Designing an antibody against a Streptobacillus PRD domain

Our target is a PRD domain-containing protein from Streptobacillus, possibly just one domain of it. The binder is an antibody Fv, numbered sequentially along each chain.

Target: MENLKMRVDILKQAGVIDENISSNVLKVIDMFKDKYNISLNEENGSMLVTHLTMMLKRMRDGESINPLESEELEELKTFTVYENAKDIYSKIEESINQKIDENEHGFMMTHLVTLLGGN

Starting design: VH: QVQLQQPGAELVKPGASVKLSCKASGYTFTSYALHWVKQRPGHGLEWIGEIAPRYGLINYNEKIQKKATLTADKSSSTAFMQLSSLTSEDSAVYYCARPESPGGMAVWGAGTTVTVSS VL: DILLTQSPAILSVSPGERVSFSCRASQSVSKYLHWYQQRTNGSPRLLIKYASKLESGIPSRFSGSGSGTDFTLSINSVESEDIANYYCQQNSGGTLTFGSGTKLEIK

Predicted structure:
């Protein structure tokens, strides 16, 4: 957890992200521990935290991406933890006080299912 | 047309391992999770776990002792379950099954009967 | 973990009678409850998905109802081919659980 928070701080100090993005990513990291008892670390959380950080930067800058192809998400929708990932997705939006862009939905859901699967 | 093909039977000795196969046909293997279900004689159905072949994600039933290791080979559209350290309590029929989105498990293999015998 | 309690363990009815199978969840599973038929020496067969939606190819004499914690599978006119075990299954809450089953016998 501390190493991921330090990585976020390094990105802020380097000017890649601003204070608002940094603060929101840290809120999400804390939310995982506080609400789900999931301590994010370099092994389980670096890809999720990196994606979240870059997603928030894209949303701040008004940048849009092509959404994940629907066939790639269909497999995950049949996976048992998908409903849990949907709940966490909503809690992320609450933590950052912001809706995630629709084009980001599939990529964020993939990272969340990946985090919850593989136990 | 959608089918999950499983071998009919496996006879194994206590303490050994066995690798069960489930070959998918008639659909895109990487578009669905695949589940494994155990049924001992005189018992109901017990969920073992699931695999998502495209992403390589695996989720096991944490409420039972881990005996299974799930894998998949995308090039052959085949899922595998290896059962280790076998005992008589592992004698059962083992099914693979495919859920549909959004639904229950619409497609089932015929099952492999594993008999653990000294 | 969500426990599914099926009752009774055995139903014995005459051909043509209406029969109902009960499944009760230990906590709400919303509509994420499915019903299966398993004949002797056969694989499970999906009958009802999402509590009430009839699976394609299943005879219309089968129906499902309920939401939350109390669910019912019904056969409005039992036929001899319906001799089987019937299982409910939920996929709410991150794991997959089956009920203990109800055996249908024909007198």
């Amino acid at each position: 957890m501390e190493n991921l928070k330090m990585r976020v701080d390094i990105l802020k100090q380097a000017g890649v992200i601003d204070e608002n993005i940094s603060s929101n990513v840290l809120k999400v990291i804390d939310m995982f521990k506080d609400k789900y008892n999931i301590s994010l670390n370099e092994e389980n959380g670096s890809m999720l935290v990196t994606h979240l950080t870059m997603m928030l930067k894209r949303m701040r800058d008004g940048e849009s991406i092509n959404p994940l192809e629907s066939e790639e998400l269909e497999e995950l929708k049949t996976f048992t933890v998908y409903e849990n990932a949907k709940d966490i997705y909503s809690k992320i939006e609450e933590s950052i006080n912001q809706k995630i862009d629709e084009n980001e939905h599939g990529f964020m859901m993939t990272h969340l299912v990946t985090l919850l699967g593989g136990n | 047309q959608v089918q999950l093909q499983q071998p009919g039977a496996e006879l194994v000795k206590p303490g050994a391992s066995v690798k069960l196969s489930c070959k998918a046909s008639g659909y895109t293997f990487t578009s669905y999770a695949l589940h494994w279900v155990k049924q001992r004689p005189g018992h109901g159905l017990e969920w073992i776990g699931e695999i998502a072949p495209r992403y390589g994600l695996i989720n096991y039933n944490e409420k039972i002792q881990k005996k299974a290791t799930l894998t998949a080979d995308k090039s052959s559209s085949t899922a595998f379950m290896q059962l280790s350290s076998l005992t008589s309590e592992d004698s059962a029929v083992y099914y693979c099954a495919r859920p549909e989105s959004p639904g229950g498990m619409a497609v089932w293999g015929a099952g492999t009967t594993v008999t653990v015998s000294s | 973990d969500i426990l599914l309690t099926q009752s009774p363990a055995i139903l014995s009815v005459s051909p043509g009678e209406r029969v109902s199978f009960s499944c009760r969840a230990s906590q709400s599973v919303s509509k994420y409850l499915h019903w299966y038929q398993q004949r002797t020496n056969g694989s499970p067969r999906l009958l009802i998905k999402y509590a009430s939606k009839l699976e394609s190819g299943i005879p219309s004499r089968f129906s499902g109802s309920g939401s939350g914690t109390d669910f019912t599978l019904s056969i409005n006119s039992v036929e001899s081919e319906d001799i089987a075990n019937y299982y409910c299954q939920q996929n709410s809450g991150g794991t997959l659980t089956f009920g203990s089953g109800t055996k249908l016998e024909i007198k």

The site is mostly helical, with target E71, E72 and E75 leading on to T78 and a loop bearing F79 and T80. Heavy CDR-H2 makes most of the starting contacts. Every structure and outcome here is computed, with effects judged by comparing predicted interfaces, and nothing is measured.

1. We begin with heavy Y32S, R54G and L57K, and the modelled interaction gets much weaker. Heavy R54 lies against target E72, and heavy L57 against target F79 and T114. Lysine may suit that greasy surface poorly, but the mutant has no reliable pose to tell us.

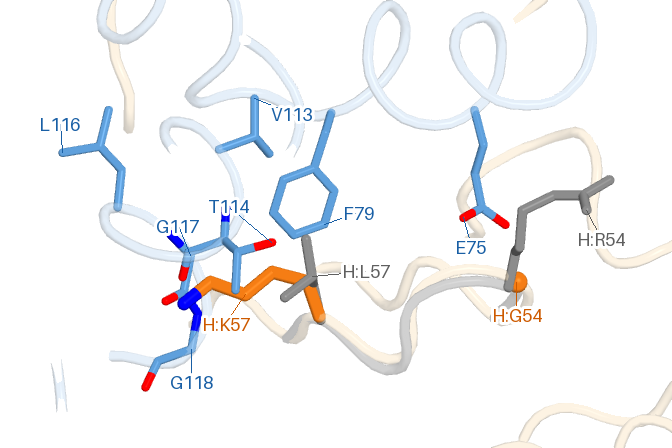
Heavy L57K and R54G, overlaid on the earlier pose near target E75, F79 and T114, with old side chains gray, new ones orange and target residues blue. Here and below, any dashes link polar atoms that lie close in one sampled model; the text follows the consensus of the predictions, so the two can differ.

2. Heavy P53L with L57V is predicted to diminish binding sharply. Heavy P53 only grazes target E75, though proline may help shape the loop, and valine shortens the side chain facing target F79. The model cannot place this mutant with confidence, so both explanations are guesses.

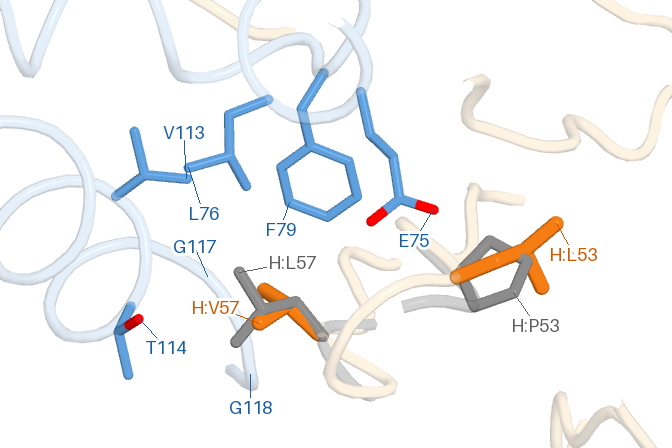
Heavy L57V and P53L, overlaid on the earlier pose near target E75, F79 and T114.

3. Heavy Y32F with E50D is predicted to be tolerated, with no real gain, so we keep the starting design. Aspartate preserves glutamate's hydrogen bonds to the backbone and side chain of target T80, and phenylalanine settles against target T78. Elsewhere, heavy H35 and light Y32 gain hydrogen bonds while heavy Y55 loses its own.

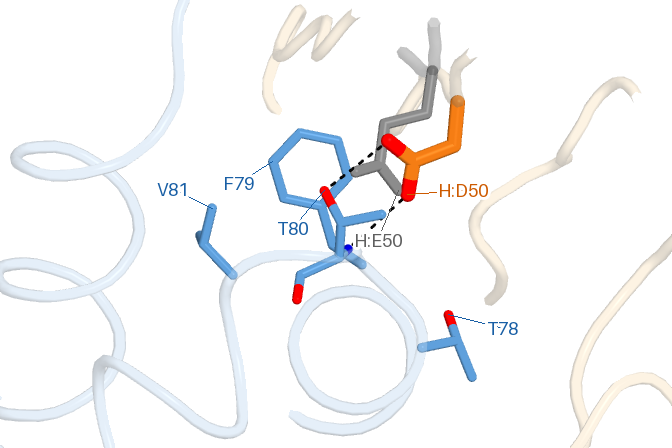
Heavy E50D beside target T78, F79 and T80.

4. The mutant with heavy E50Y and R54Y badly underperforms in silico and has no dependable pose. A bulky ring replaces the carboxylate that bonds to target T80, and a positive charge disappears from beside target E72. Either could be costly.

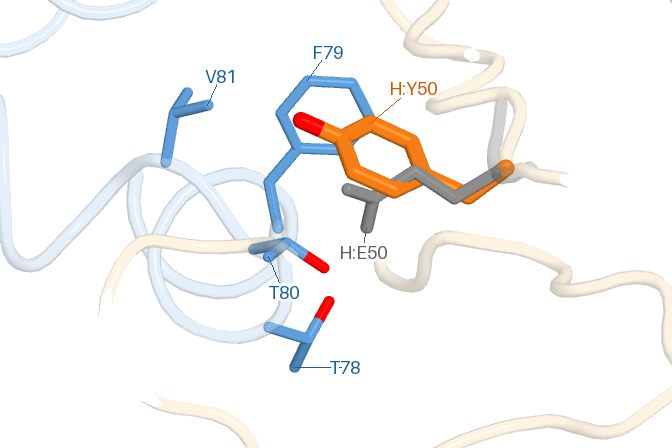
Heavy E50Y, overlaid on the earlier pose near target F79 and T80.

5. Heavy T30K with light G93Y is inferior by the score. The original residues merely brush target E75 and N84, respectively. With the new pose uncertain, the contacts offer no explanation.

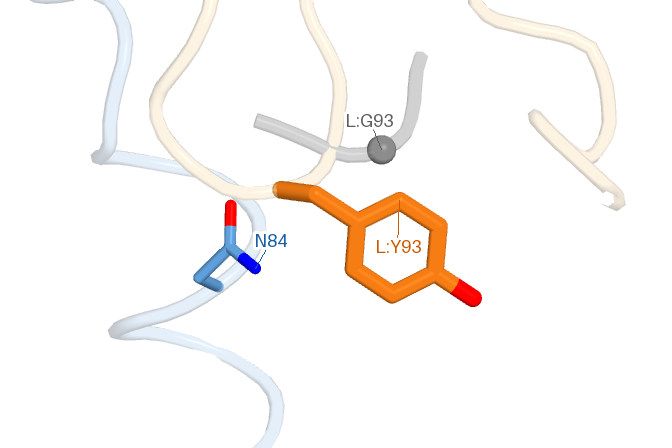
Light G93Y beside target N84.

6. Heavy Y55R with I58T is predicted to boost binding and becomes the best design so far. The tyrosine hydrogen-bonded to the backbone of target E72; arginine forms a salt bridge with its side chain and still rests on target T110. Threonine keeps the backbone bond to target G118. Heavy R54 also gains a salt bridge to target E71, while heavy S31 loses its bond to target E75. Matching charges on this acidic helix is a plausible reason, though the edits are not tested separately.

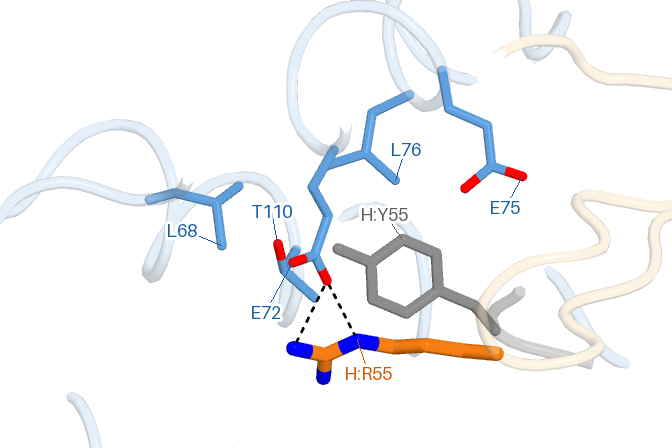
Heavy Y55R among target E72, E75, L76 and T110.

7. Building on that design, heavy R54P and L57Q with light L96V are predicted to be severely damaging. Proline can neither form the salt bridge to target E71 nor donate a backbone hydrogen bond to target E75. Glutamine makes the contact with target F79 more polar, and light L96 was only skimming target T80. No trustworthy pose emerges to separate these effects.

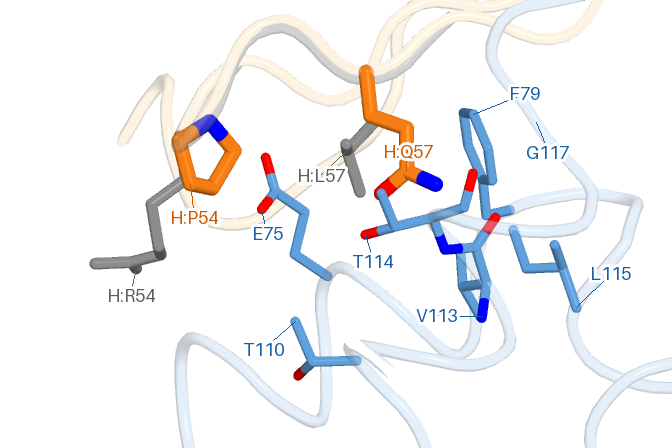
Heavy L57Q and R54P, overlaid on the earlier pose near target E75, F79 and T114.

8. With heavy E50V and T58K, the modelled interaction gets far weaker and the pose becomes uncertain. Heavy T58 holds target G118 through its backbone, which lysine could in principle do too. Valine has no way to replace the carboxylate's bonds to target T80, making it the likelier suspect.

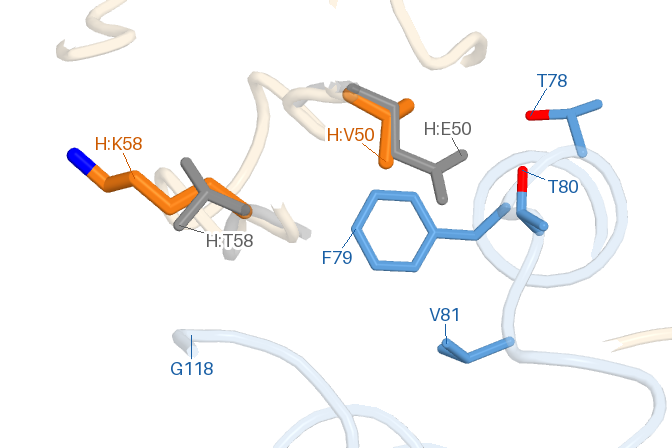
Heavy E50V and T58K, overlaid on the earlier pose near target F79, T80 and G118.

9. Heavy Y32T, L57Q and S101G together underperform the best design so far in silico. Heavy positions 32 and 101 keep their contacts with target T78. Glutamine still meets target F79 but leaves target T114. A polar amide may be a poorer neighbour for that phenyl ring, although the other edits could contribute.

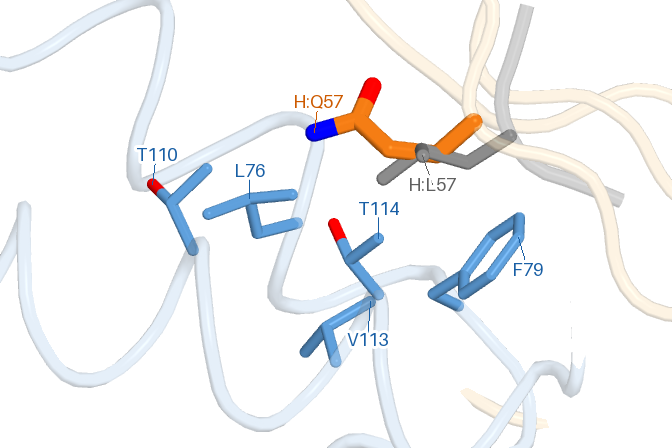
Heavy L57Q near target F79 and T114.

10. Now take heavy A52L with L57I, which is predicted to boost binding greatly and becomes the best design so far. Alanine touched target E75 and F79, and leucine reaches target L76 as well, probably filling hydrophobic space. Isoleucine stays on target F79 but gives up target T114, and heavy R54 loses its salt bridge to target E71. Those contacts therefore seem dispensable here. The credit belongs to the pair of edits.

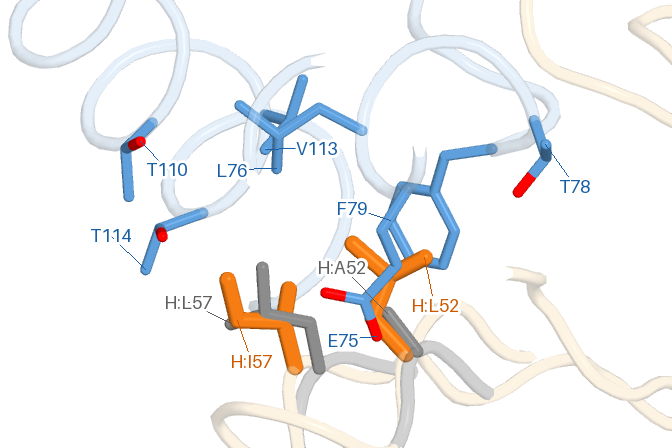
Heavy L57I and A52L among target E75, L76, F79 and T114.

11. Light E55Q with G93D leaves the score essentially unchanged, and we keep neither edit. Light position 55 has no lasting contact with the target either way. The aspartate adds a hydrogen bond to target N84, which glycine only brushed. Notice that an extra bond need not improve the prediction.

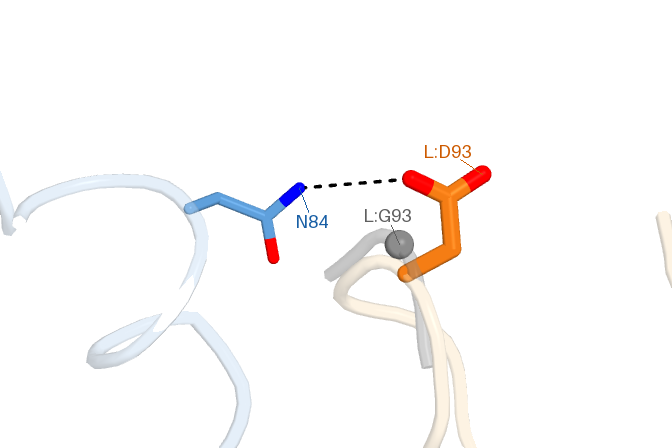
Light G93D beside target N84.

12. Heavy T30Y with E50L is far inferior by the score, with no convincing pose. Heavy T30 has little contact with target E75, whereas heavy E50 is bonded to target T80. Leucine is close to glutamate in size, which suggests that the missing polar group matters.

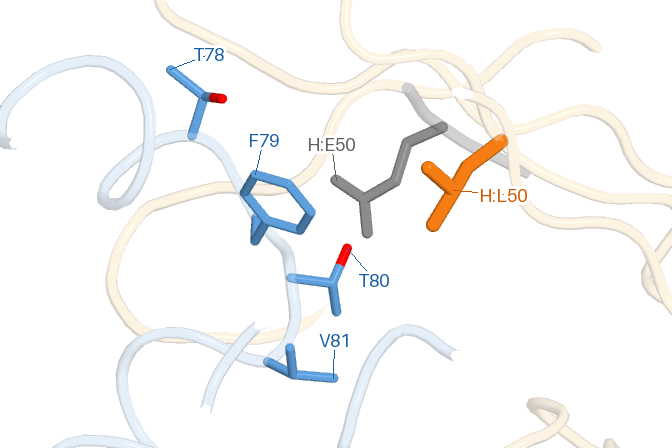
Heavy E50L beside target T78, F79 and T80.

13. Heavy E50W with light T95L is predicted to be very damaging, and the model finds no secure placement. Light T95 only just reaches target T80. Tryptophan removes the heavy-chain carboxylate bonded to that residue and may also crowd the loop.

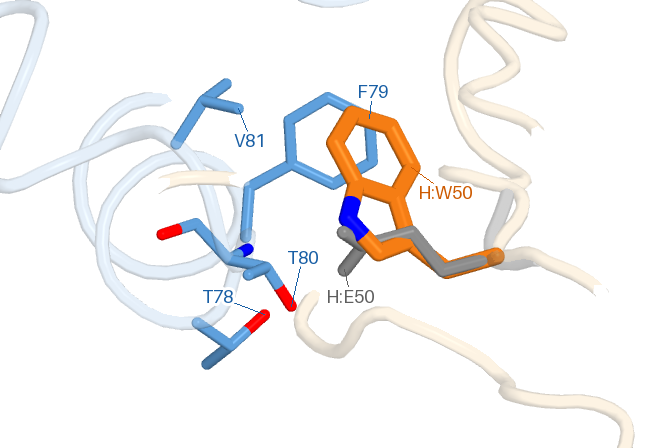
Heavy E50W, overlaid on the earlier pose near target F79 and T80.

14. Heavy G104V with light Y32K and G93D is predicted to be advantageous, and all three enter the best design so far. The valine makes no stable target contact, the lysine grazes target E83 as tyrosine did, and this time the aspartate has no steady partner. Elsewhere, heavy R54 settles onto target E75 and light L96 onto target T80. The benefit may be indirect, since the edited residues' own contacts do not account for it.

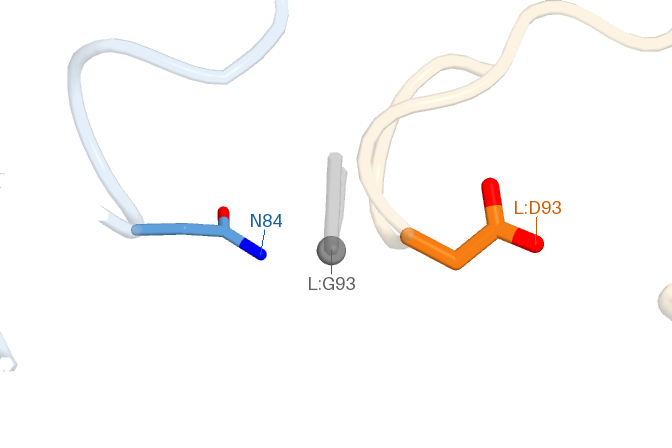
Light G93D near target N84.

15. Heavy S31D with I57D makes the modelled interaction much weaker, leaving the pose in doubt. One new carboxylate replaces a serine near target E74 and E75, where repulsion is plausible. The other replaces the hydrophobic side chain resting on target F79.

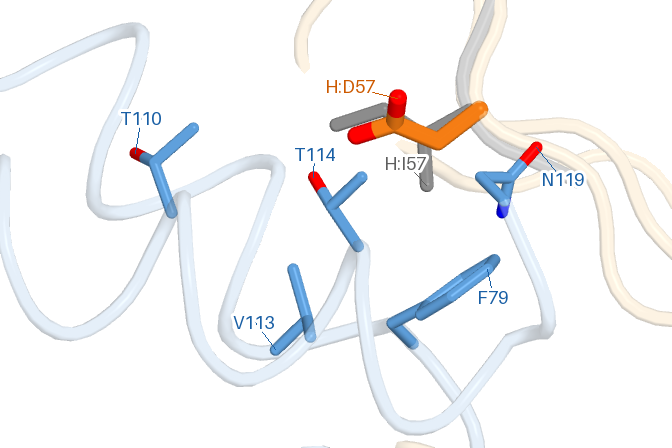
Heavy I57D, overlaid on the earlier pose near target F79, V113 and T114.

16. Heavy P99L with light G94M underperforms by a wide margin in silico. Leucine, like proline, hardly meets target T78. Methionine makes fuller contact than glycine, lying against target V81, N84 and L116, but heavy R54 loses its packing with target E71 and E75. Added bulk at one edge may shift the antibody at the other.

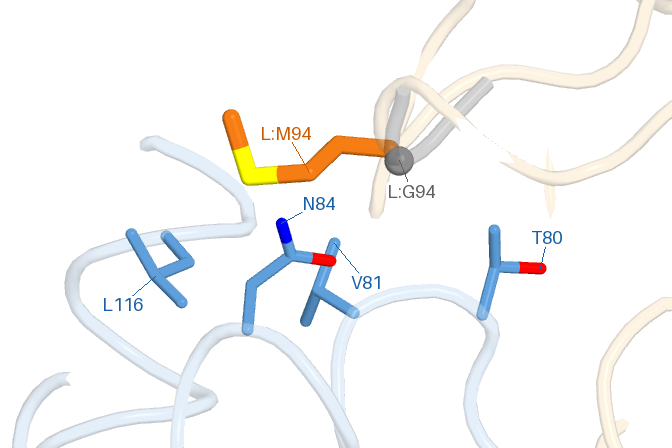
Light G94M among target T80, V81, N84 and L116.

The best design overall is mutant 14, which carries heavy A52L, Y55R, L57I, I58T and G104V, plus light Y32K and G93D. It is far superior to the start by the score, and its interface is predicted with confidence.

Final design: VH: QVQLQQPGAELVKPGASVKLSCKASGYTFTSYALHWVKQRPGHGLEWIGEILPRRGITNYNEKIQKKATLTADKSSSTAFMQLSSLTSEDSAVYYCARPESPGVMAVWGAGTTVTVSS VL: DILLTQSPAILSVSPGERVSFSCRASQSVSKKLHWYQQRTNGSPRLLIKYASKLESGIPSRFSGSGSGTDFTLSINSVESEDIANYYCQQNSDGTLTFGSGTKLEIK

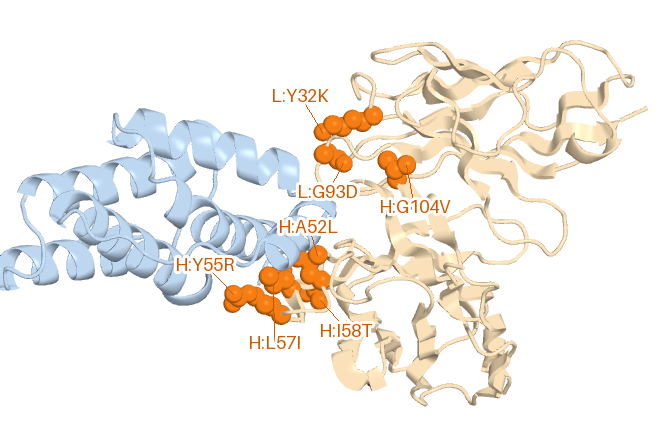
The final complex, with the target pale blue, the binder pale orange and side chains that differ from the start as orange spheres.

So what does this target want? The predictions favor an interface led by CDR-H2, with a carboxylate at heavy 50 bonding to target T80. Glutamate or aspartate serves, while every mutant with a hydrophobic or aromatic residue there fares much worse. They favor hydrophobic side chains around target L76 and F79, best seen with heavy L52 and I57, and arginines at heavy 54 and 55 facing target E71 and E72. Heavy Y32, A33 and P102 cover target T78, heavy T58 bonds to target N119, and light L96 rests on target T80.

The predictions argue against polar or charged residues at heavy 57, replacing heavy R54, adding acid near the target's glutamates, and adding bulk at light 93 or 94 with tyrosine or methionine. Because the edits always come in groups, these preferences remain inferences.